How does an antibody take hold of a surface where charged and oily groups lie side by side? Covering a hydrocarbon patch releases water and is usually favorable, but covering a carboxylate is costly unless a new partner replaces the water it loses. That is the problem posed by this FeoA-like domain of a ferrous iron transporter from Sutterellaceae, whose site mixes acidic, aromatic and aliphatic residues across helices, strands and loops.

The target sequence is: MSETFTLDKAAIGNELEVVGVHAEGAPEDWEIWLEEIGFTAGEPCVVLQKAALGGDPIAVRIGVSTFALRLVEARCIEVRRRD

The starting binder, an antibody Fv, is: VH: DVQLQESGPSLVKPSQTLSLTCSVTGDSVTSHRWSWIRKFPGNRLEYMGFVRSSGSIYYNPSLKSRISITRDTSKNQYYLDLNSVTTEDTATYYCANRGDAYWGQGTLVTVSA VL: DIVLTQSPATLSVTPGNSVSLSCRASQSVGQKLHWYQQKSHESPRLLIKYALLLESGIPSRFSGSGSGTDFTLSINSVETEDFGMYFCQQLEGELRTFGGGTKLEIK

Here is the predicted structure of the unmutated complex.
């Protein structure tokens, strides 16, 4: 069983699987938005790059699309390693 | 499936309060963010405000002194009250939900003496 | 307030041709931008979510692109049912704002 963690802590290039989106303490609209762009349980994702200063935002592939997420947004996404 | 329907008077006199109801079927008014949006003559859209699933409310700052949004969970409805209307409040009023993906059919409200 | 400027205000096109509609934001909205179509006497219809994602049931001739401040809605091979108003909406701010619209009309 792979240990779960939040997407803001993922290393570039690690192949991940979405466990869920948890917006406790964050705007409720973020859960809807993140699920709408593809962060639903079982979906593969990978961090492609991080901004040079502070690593924020990050570029994330989810499905066939790439989105930029701030670390505070990525913290809402629980993932696990696929391998 | 979710349906939203606006209801209320089609004519309101200046200085009165415009009161509208959005009736929701197919989902709970406590499940999502529920919005009021209006479209003026000339095709300008204005986001008026919304109630979150938590019950907390956001109002457009330009309307904040005049607007009230409330809900009644037992009737599965939410409401718009706009005080002290003028002819410039003449518009088609829409309710909407789920990230503004589902909209009611709209109700034209004319403010005229 | 985040201001969205749509251009052109009116676009005349012969059916079968392709068009692009522009939406520019006064500050970055990331990819939090929706596109709507509204025909006369109808409610707005969501076409594109979050700049890129085609809403279910929308024909594949519609596509969206852009991020930050500059966004484009493209319609490949315009059909007669596509004529009407098009609006962009940003979702970055708590106050969601709309562009002034582009009218797509038959040439």
């Amino acid at each position: 069983m792979s240990e779960t963690f939040t997407l803001d802590k993922a290393a570039i290039g690690n192949e991940l699987e979405v466990v869920g989106v948890h917006a406790e303490g964050a705007p409720e609209d973020w859960e809807i938005w993140l699920e709408e762009i593809g962060f639903t349980a079982g979906e593969p994702c990978v961090v492609l790059q991080k901004a040079a200063l502070g690593g924020d935002p990050i570029a994330v592939r989810i499905g066939v699309s790439t989105f930029a997420l701030r670390l505070v947004e990525a913290r809402c996404i629980e993932v696990r390693r696929r391998d | 499936d979710v349906q939203l329907q606006e209801s209320g008077p089609s004519l309101v006199k200046p200085s009165q309060t415009l009161s509208l109801t959005c009736s929701v079927t197919g989902d709970s008014v406590t499940s999502h963010r529920w919005s009021w949006i209006r479209k003026f003559p000339g095709n300008r859209l204005e986001y008026m405000g919304f109630v979150r699933s938590s019950g907390s409310i956001y109002y457009n700052p330009s309307l904040k002194s005049r607007i009230s949004i409330t809900r009644d969970t037992s009737k599965n409805q939410y409401y718009l009250d706009l005080n002290s209307v003028t002819t410039e409040d003449t518009a088609t009023y829409y309710c909407a939900n789920r990230g503004d993906a589902y909209w009611g059919q709209g109700t034209l409200v004319t403010v005229s003496a | 307030d985040i201001v969205l400027t749509q251009s052109p205000a009116t676009l005349s096109v012969t059916p079968g041709n392709s068009v692009s509609l522009s939406c520019r934001a006064s500050q970055s909205v990331g990819q939090k931008l929706h596109w709507y179509q509204q025909k006369s006497h109808e409610s707005p219809r969501l076409l594109i979510k979050y700049a890129l994602l085609l809403e279910s049931g929308i024909p594949s001739r519609f596509s969206g692109s852009g991020s930050g401040t500059d966004f484009t809605l493209s319609i490949n091979s315009v059909e007669t049912e596509d004529f009407g108003m098009y609006f962009c909406q940003q979702l970055e701010g708590e106050l969601r704002t709309f562009g002034g619209g582009t009218k797509l009309e038959i040439k």

Every structure and every verdict on binding here comes from computation, and none from experiment. Binder residues are marked HC or LC, for heavy or light chain, and are numbered sequentially along each chain; residues without a prefix belong to the target. Each step alters the template, meaning the best design so far. At the outset this is the starting Fv, for which no reliable binding pose emerges.

Should we expect binding to be kept, gained or lost with leucine in place of LC Gln31, arginine in place of LC Lys32 and isoleucine in place of LC Leu53? The prediction is a loss. These substitutions fall in CDR-L1 and CDR-L2, but neither variant nor template settles convincingly on the target, so there are no contacts to explain the result. The template stays.

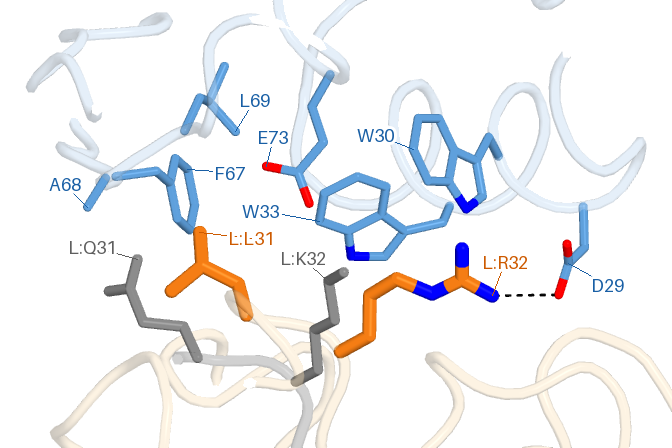
Leucine in place of LC Gln31 and arginine in place of LC Lys32 are shown with target residues including Trp33, Phe67 and Glu73, with old side chains gray, new ones orange and the target's residues blue. The close-ups each come from a single predicted structure, whose polar contacts are dashed; the description keeps to bonds found in a majority of the models.

Is predicted binding preserved with leucine in place of LC Gly30? Preserved and improved. A credible pose now appears, with the new CDR-L1 side chain lying against Pro57, Ala68 and Arg70. Glycine has no side chain to offer, whereas leucine can plausibly cover the proline ring, the alanine methyl and the hydrocarbon stem of the arginine. This variant becomes the template.

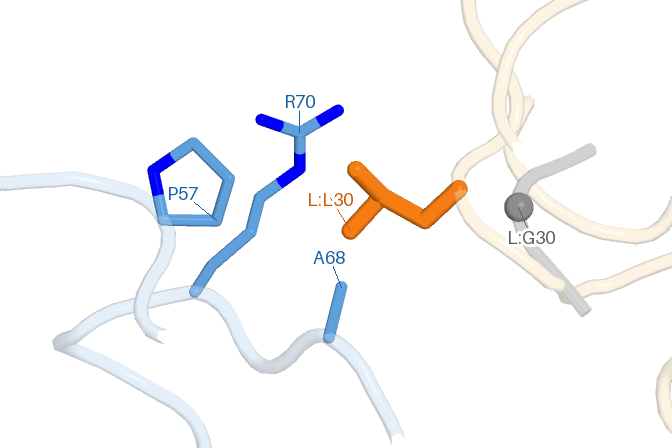
Leucine in place of LC Gly30 is shown with the target's Pro57, Ala68 and Arg70.

With asparagine in place of HC Gly99, does the modelled Fv bind more or less avidly? More avidly, it seems. The glycine in CDR-H3 has no lasting contact with the target, while the asparagine hydrogen-bonds to the backbone of Asp29. In the other chain, LC Tyr50 gains packing and a hydrogen bond with Glu36, which suggests that the new anchor helps seat the whole Fv. We carry the asparagine forward.

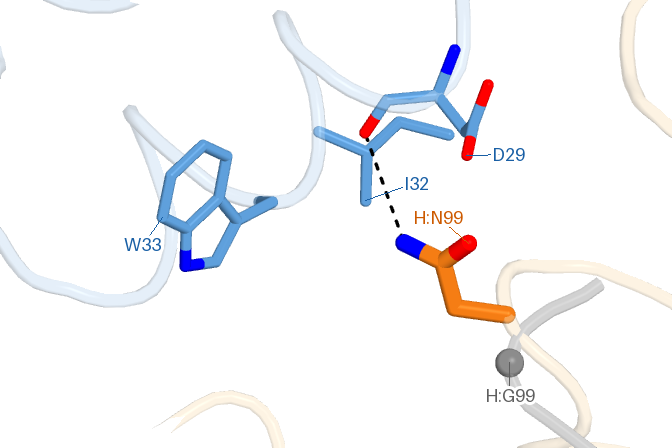
Asparagine in place of HC Gly99 is shown with the target's Asp29, Ile32 and Trp33.

What of histidine in place of HC Ser53, methionine in place of HC Arg98 and methionine in place of LC Tyr50: is binding kept, gained or lost? A large loss is predicted, and the pose becomes uncertain. In the template, the serine hydrogen-bonds to Glu28 and the arginine grazes Ile32. The tyrosine rests on Trp33, Glu36 and Ile37 and also hydrogen-bonds to that glutamate. With so much disturbed at once, we cannot divide the blame, and none of the three is retained.

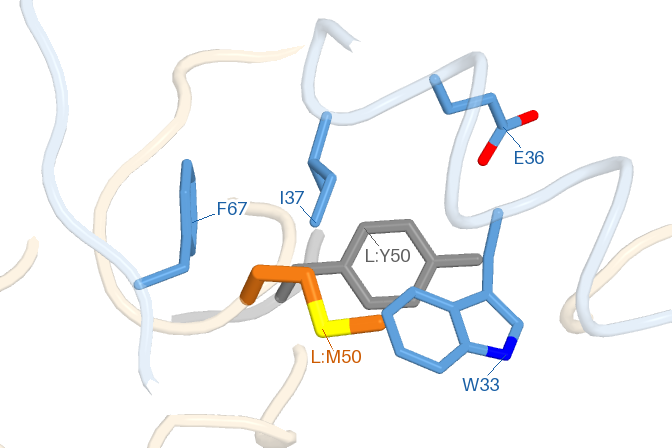
Methionine in place of LC Tyr50 is shown with the target's Trp33, Glu36, Ile37 and Phe67.

Is binding preserved with valine in place of LC Leu53? No, it is predicted to fall. This CDR-L2 leucine spans helical Ile37 and strand residue Phe67, while valine touches only Ile37. One carbon shorter, it apparently cannot bridge the gap, and new packing between LC Lys49 and Glu36 does not make up the difference. The leucine stays.

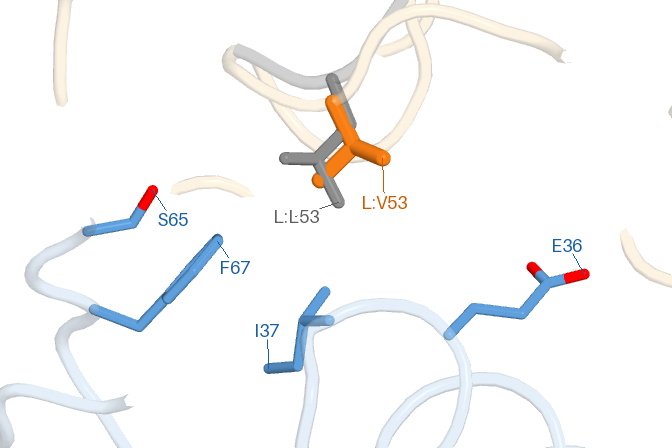
Valine in place of LC Leu53 is shown with the target's Glu36, Ile37, Ser65 and Phe67.

Does methionine in place of LC Leu30 make binding more or less avid? Apparently neither; the prediction hardly moves. In the current template the leucine contacts Ala68 and Arg70, and methionine keeps these while also reaching Pro57. Either medium-sized hydrophobic side chain seems to serve this patch, and the template keeps leucine.

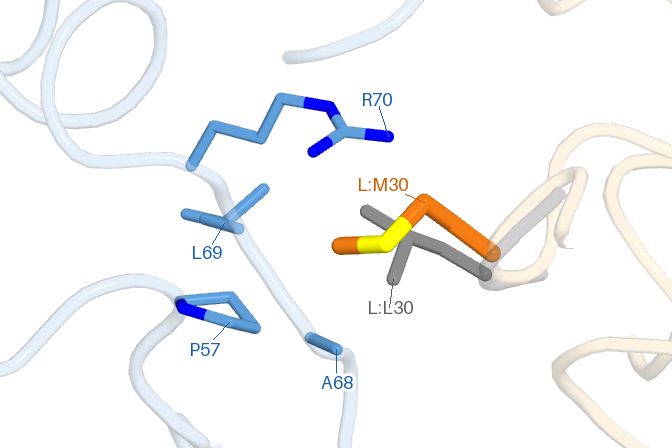
Methionine in place of LC Leu30 is shown with the target's Pro57, Ala68, Leu69 and Arg70.

Would binding be kept, gained or lost with tryptophan in place of LC Leu30, valine in place of LC Gln31 and methionine in place of LC Tyr50? It is likely to be lost by a wide margin, and no dependable pose remains. The template's glutamine hydrogen-bonds to the backbone of Thr66 and Ala68 and lies against Phe67; valine has no side-chain group for such bonds. Tryptophan may be too bulky beside Ala68 and Arg70, and methionine lacks the tyrosine hydroxyl. Any of these could contribute, and all are set aside.

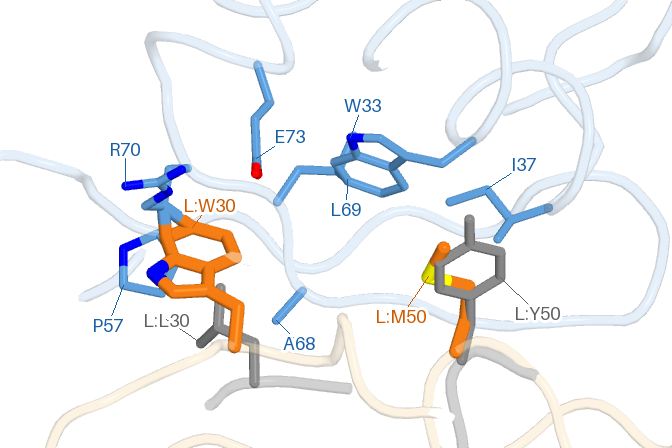
Tryptophan in place of LC Leu30 and methionine in place of LC Tyr50 are shown with target residues including Trp33, Ile37, Pro57, Ala68 and Arg70.

Is binding preserved with arginine in place of LC Glu92? No, the prediction drops sharply, and the Fv no longer has a well-defined placement. The CDR-L3 glutamate forms a salt bridge with Arg70, although it also sits near the like-charged Glu73. Arginine might have suited Glu73, but it gives up the bridge and would face another positive charge. Pairing with Arg70 appears to matter more, and the template is unchanged.

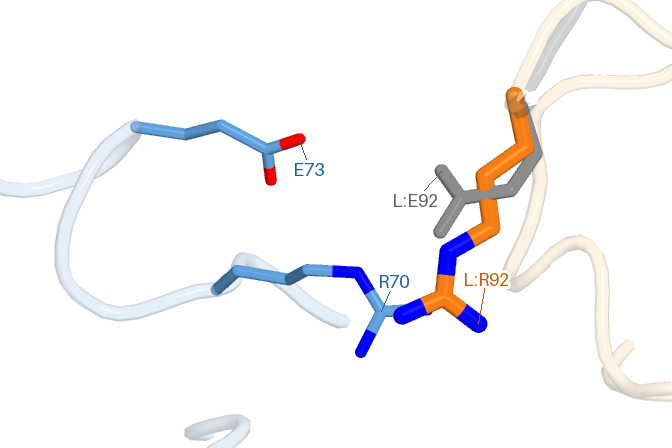
Arginine in place of LC Glu92 is shown with the target's Arg70 and Glu73, with the variant laid onto the template's pose.

With asparagine in place of HC His32, lysine in place of HC Trp34 and asparagine in place of LC Gln31, is binding more or less avid? Less avid, the models suggest. Packing on Ile32 dwindles to a light touch at HC position 32, while position 34 makes no steady target contact with either residue. The shorter amide at LC position 31 keeps Phe67 and the backbone bond to Ala68 but misses Thr66. Elsewhere, LC Tyr50 lets go of Glu36, and LC Leu52 of Phe67. The loosening is widespread and cannot be assigned to one substitution, so we keep the template.

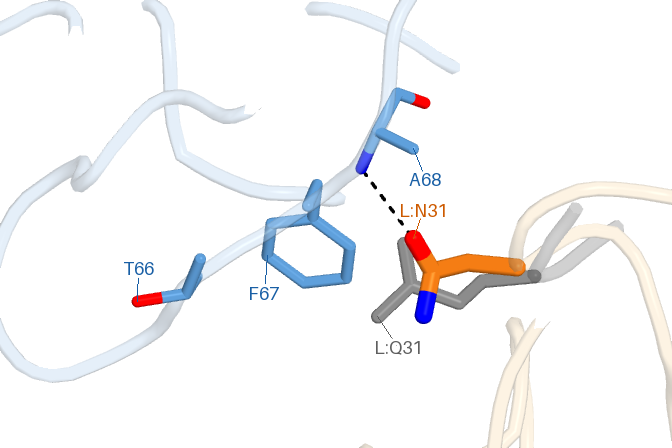
Asparagine in place of LC Gln31 is shown with the target's Thr66, Phe67 and Ala68.

Do we keep, gain or lose binding with threonine in place of HC Ile57, serine in place of HC Ala101 and isoleucine in place of LC Ser28? A gain is predicted. HC position 57 stays clear of the target, the new serine just brushes Glu36, and LC position 28 grazes Arg70 both before and after. HC Arg33 also picks up packing against Glu28. These small shifts do not really explain the gain or single out its source, and all three substitutions enter the template.

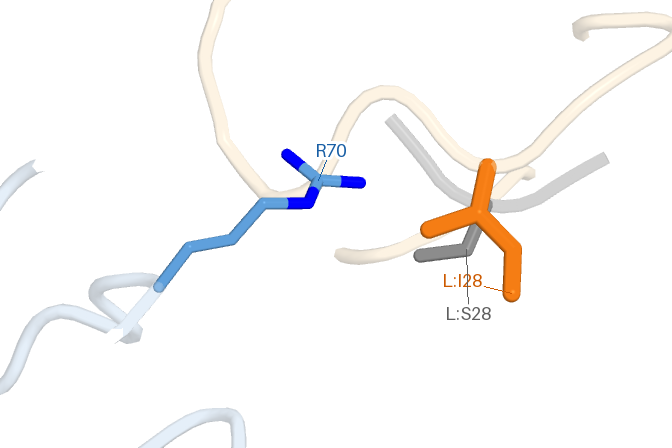
Isoleucine in place of LC Ser28 is shown with the target's Arg70.

Is binding preserved with histidine in place of LC Leu52? No, a large reduction is computed. Histidine still touches Phe67, as the leucine does, but LC Gln31 loses its bond to the Thr66 backbone, HC Asn99 its bond to the Asp29 backbone, and HC Arg33 its packing on Glu28. A flat, polar ring may fit here only by shifting the Fv, with effects reaching both chains. Leucine is retained.

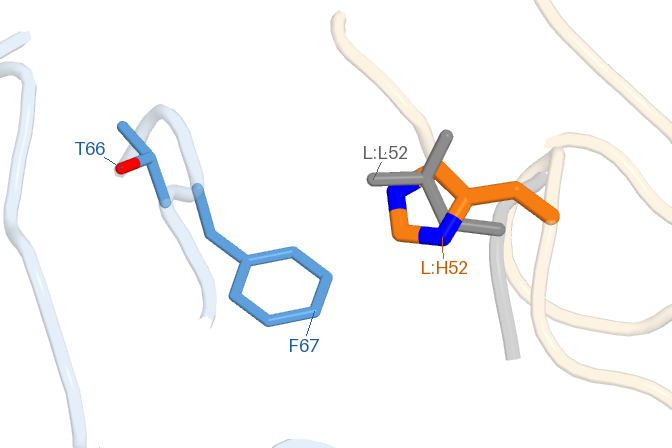
Histidine in place of LC Leu52 is shown with the target's Thr66 and Phe67.

With aspartate in place of LC Glu92, is binding more or less avid? More avid, by prediction. The salt bridge to Arg70 persists, as does the proximity to Glu73, and HC Arg33 actually loses its packing on Glu28. The contacts therefore leave the improvement unexplained, though a shorter, less flexible acid may hold the bridge at lower cost. Aspartate joins the template.

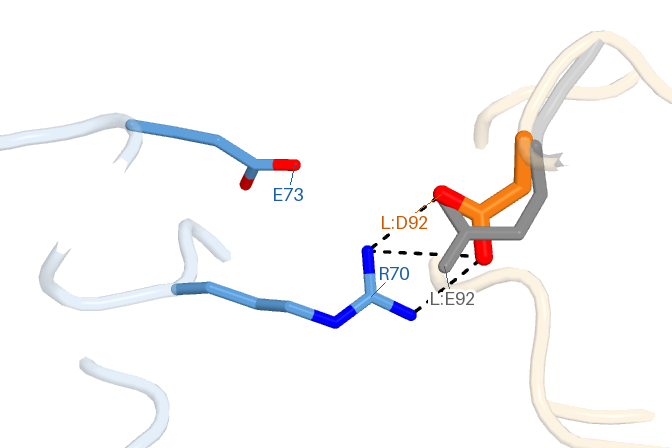
Aspartate in place of LC Glu92 is shown with the target's Arg70 and Glu73.

Is arginine in place of LC Leu54 expected to keep, gain or lose binding? It is likely to keep it. Although this position follows directly on LC Leu53, neither side chain engages the target steadily, so the added charge presumably finds no partner there. The template stays as it is.

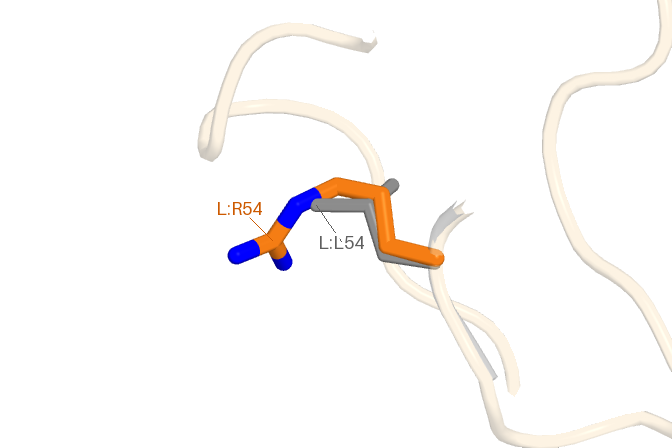
Arginine in place of LC Leu54 is shown, with no target residue close enough to be drawn.

Is binding preserved with aspartate in place of HC Ser53? No, the models have it reduced. The CDR-H2 serine hydrogen-bonds to Glu28 through both backbone and side chain. Aspartate loses these bonds and sets a negative charge beside the glutamate, and the backbone bond from HC Arg33 to Glu28 goes too. Repulsion replacing a hydrogen-bond donor is the probable cause, and serine stays.

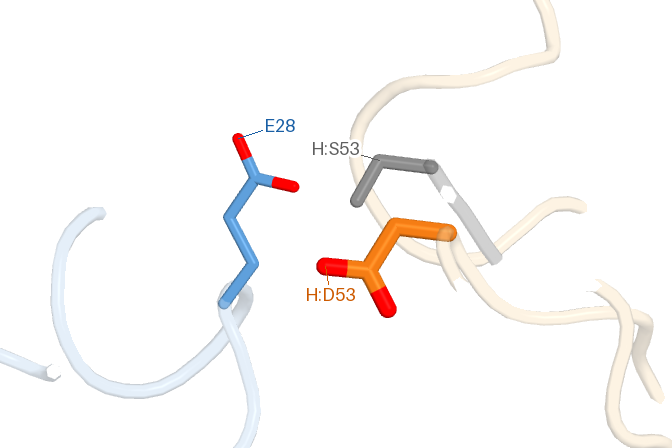
Aspartate in place of HC Ser53 is shown with the target's Glu28.

Does glutamine in place of LC Glu55 make binding more or less avid? Neither, it appears; computed binding is about the same. Removing a negative charge might seem helpful against an acidic target, but neither residue makes sustained contact from this end of CDR-L2. The substitution is not carried forward.

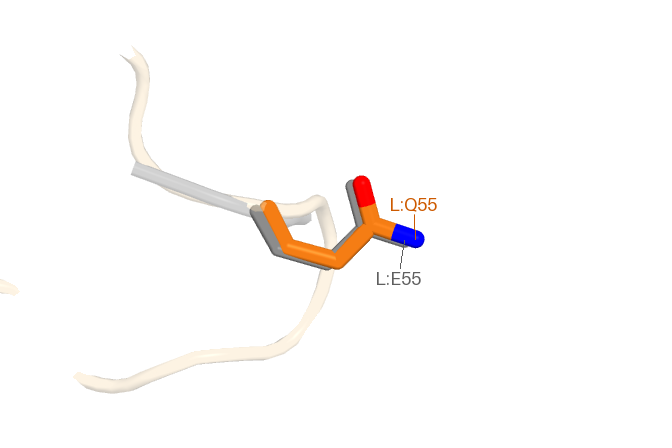
Glutamine in place of LC Glu55 is shown, with no target residue close enough to be drawn.

And with proline in place of LC Leu95, is binding kept, gained or lost? The expectation is that it is kept. Neither residue holds on to the target, and CDR-L3 seems to accommodate proline's constrained backbone without benefiting from it. The template keeps leucine.

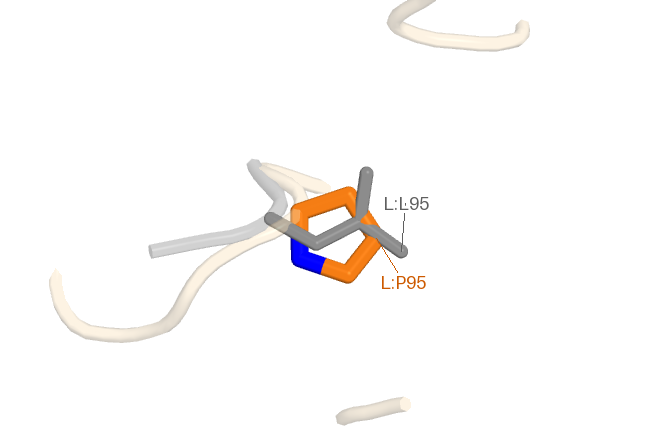
Proline in place of LC Leu95 is shown, with no target residue close enough to be drawn.

Is binding preserved with methionine in place of LC Tyr50, this time by itself? No, it is predicted to be greatly reduced. Methionine still lies against Trp33 and Ile37 but loses the packing and hydrogen bond with Glu36. HC Asn99 releases the Asp29 backbone and LC Leu53 leaves Phe67, although LC Leu30 gains Pro57. Tyrosine seems to suit this mixed surface by offering a ring to the oily residues and a hydroxyl to the acid, so it stays. This substitution could account for much of the loss in both earlier variants that contain it, though that does not clear the changes made alongside it.

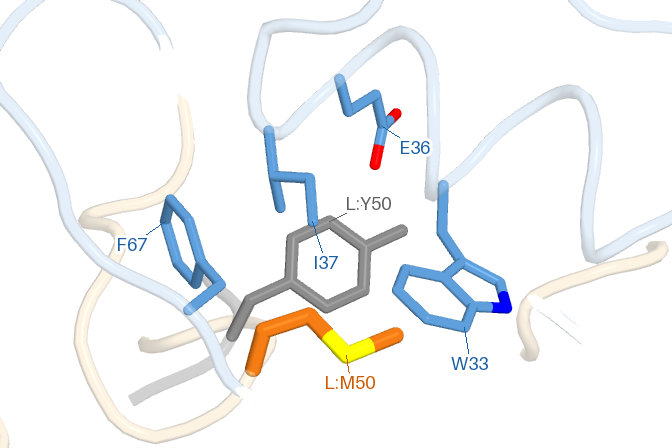
Methionine in place of LC Tyr50 is shown with the target's Trp33, Glu36, Ile37 and Phe67.

The best design overall thus carries HC Thr57, HC Asn99, HC Ser101, LC Ile28, LC Leu30 and LC Asp92. It is predicted to bind far better than the starting Fv, with a confidently modelled interface.

Its sequence is: VH: DVQLQESGPSLVKPSQTLSLTCSVTGDSVTSHRWSWIRKFPGNRLEYMGFVRSSGSTYYNPSLKSRISITRDTSKNQYYLDLNSVTTEDTATYYCANRNDSYWGQGTLVTVSA VL: DIVLTQSPATLSVTPGNSVSLSCRASQIVLQKLHWYQQKSHESPRLLIKYALLLESGIPSRFSGSGSGTDFTLSINSVETEDFGMYFCQQLDGELRTFGGGTKLEIK

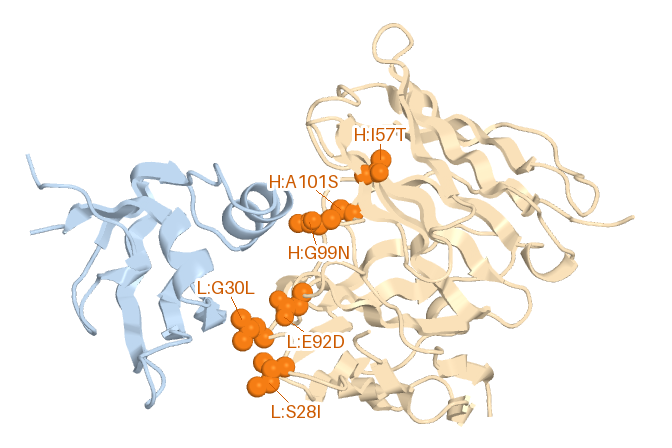
The whole final complex is shown with the target pale blue, the binder pale orange and the side chains that differ from the start as orange spheres.

What, then, does this target want from a binder? On its oily surfaces, the predictions favor leucine or methionine at LC position 30 against Ala68 and Arg70, leucine at LC position 52 against Phe67, and leucine at LC position 53 to span Ile37 and Phe67. Where oil meets charge, at Trp33, Glu36 and Ile37, they favor the ring and hydroxyl of LC Tyr50. For polar anchors, they favor HC Ser53 at Glu28, HC Asn99 at the Asp29 backbone, and an acid at LC position 92, preferably aspartate, facing Arg70.

Other contacts support the modelled interface without having been tested singly. LC Gln31 bonds to the backbone of the target's strand, and HC His32 and HC Arg98 cover Ile32. Salt bridges join HC Arg33 and LC Arg96 to Asp29, LC Lys32 to Glu73, and the framework residue LC Lys49 to Glu36.

The predictions argue against an acid facing Glu28, a positive charge at LC position 92, a shorter side chain at LC position 53, histidine at LC position 52, and trading LC Tyr50 for a purely hydrophobic chain such as methionine. The substitutions tried at LC positions 54, 55 and 95, away from the contact surface, make little predicted difference.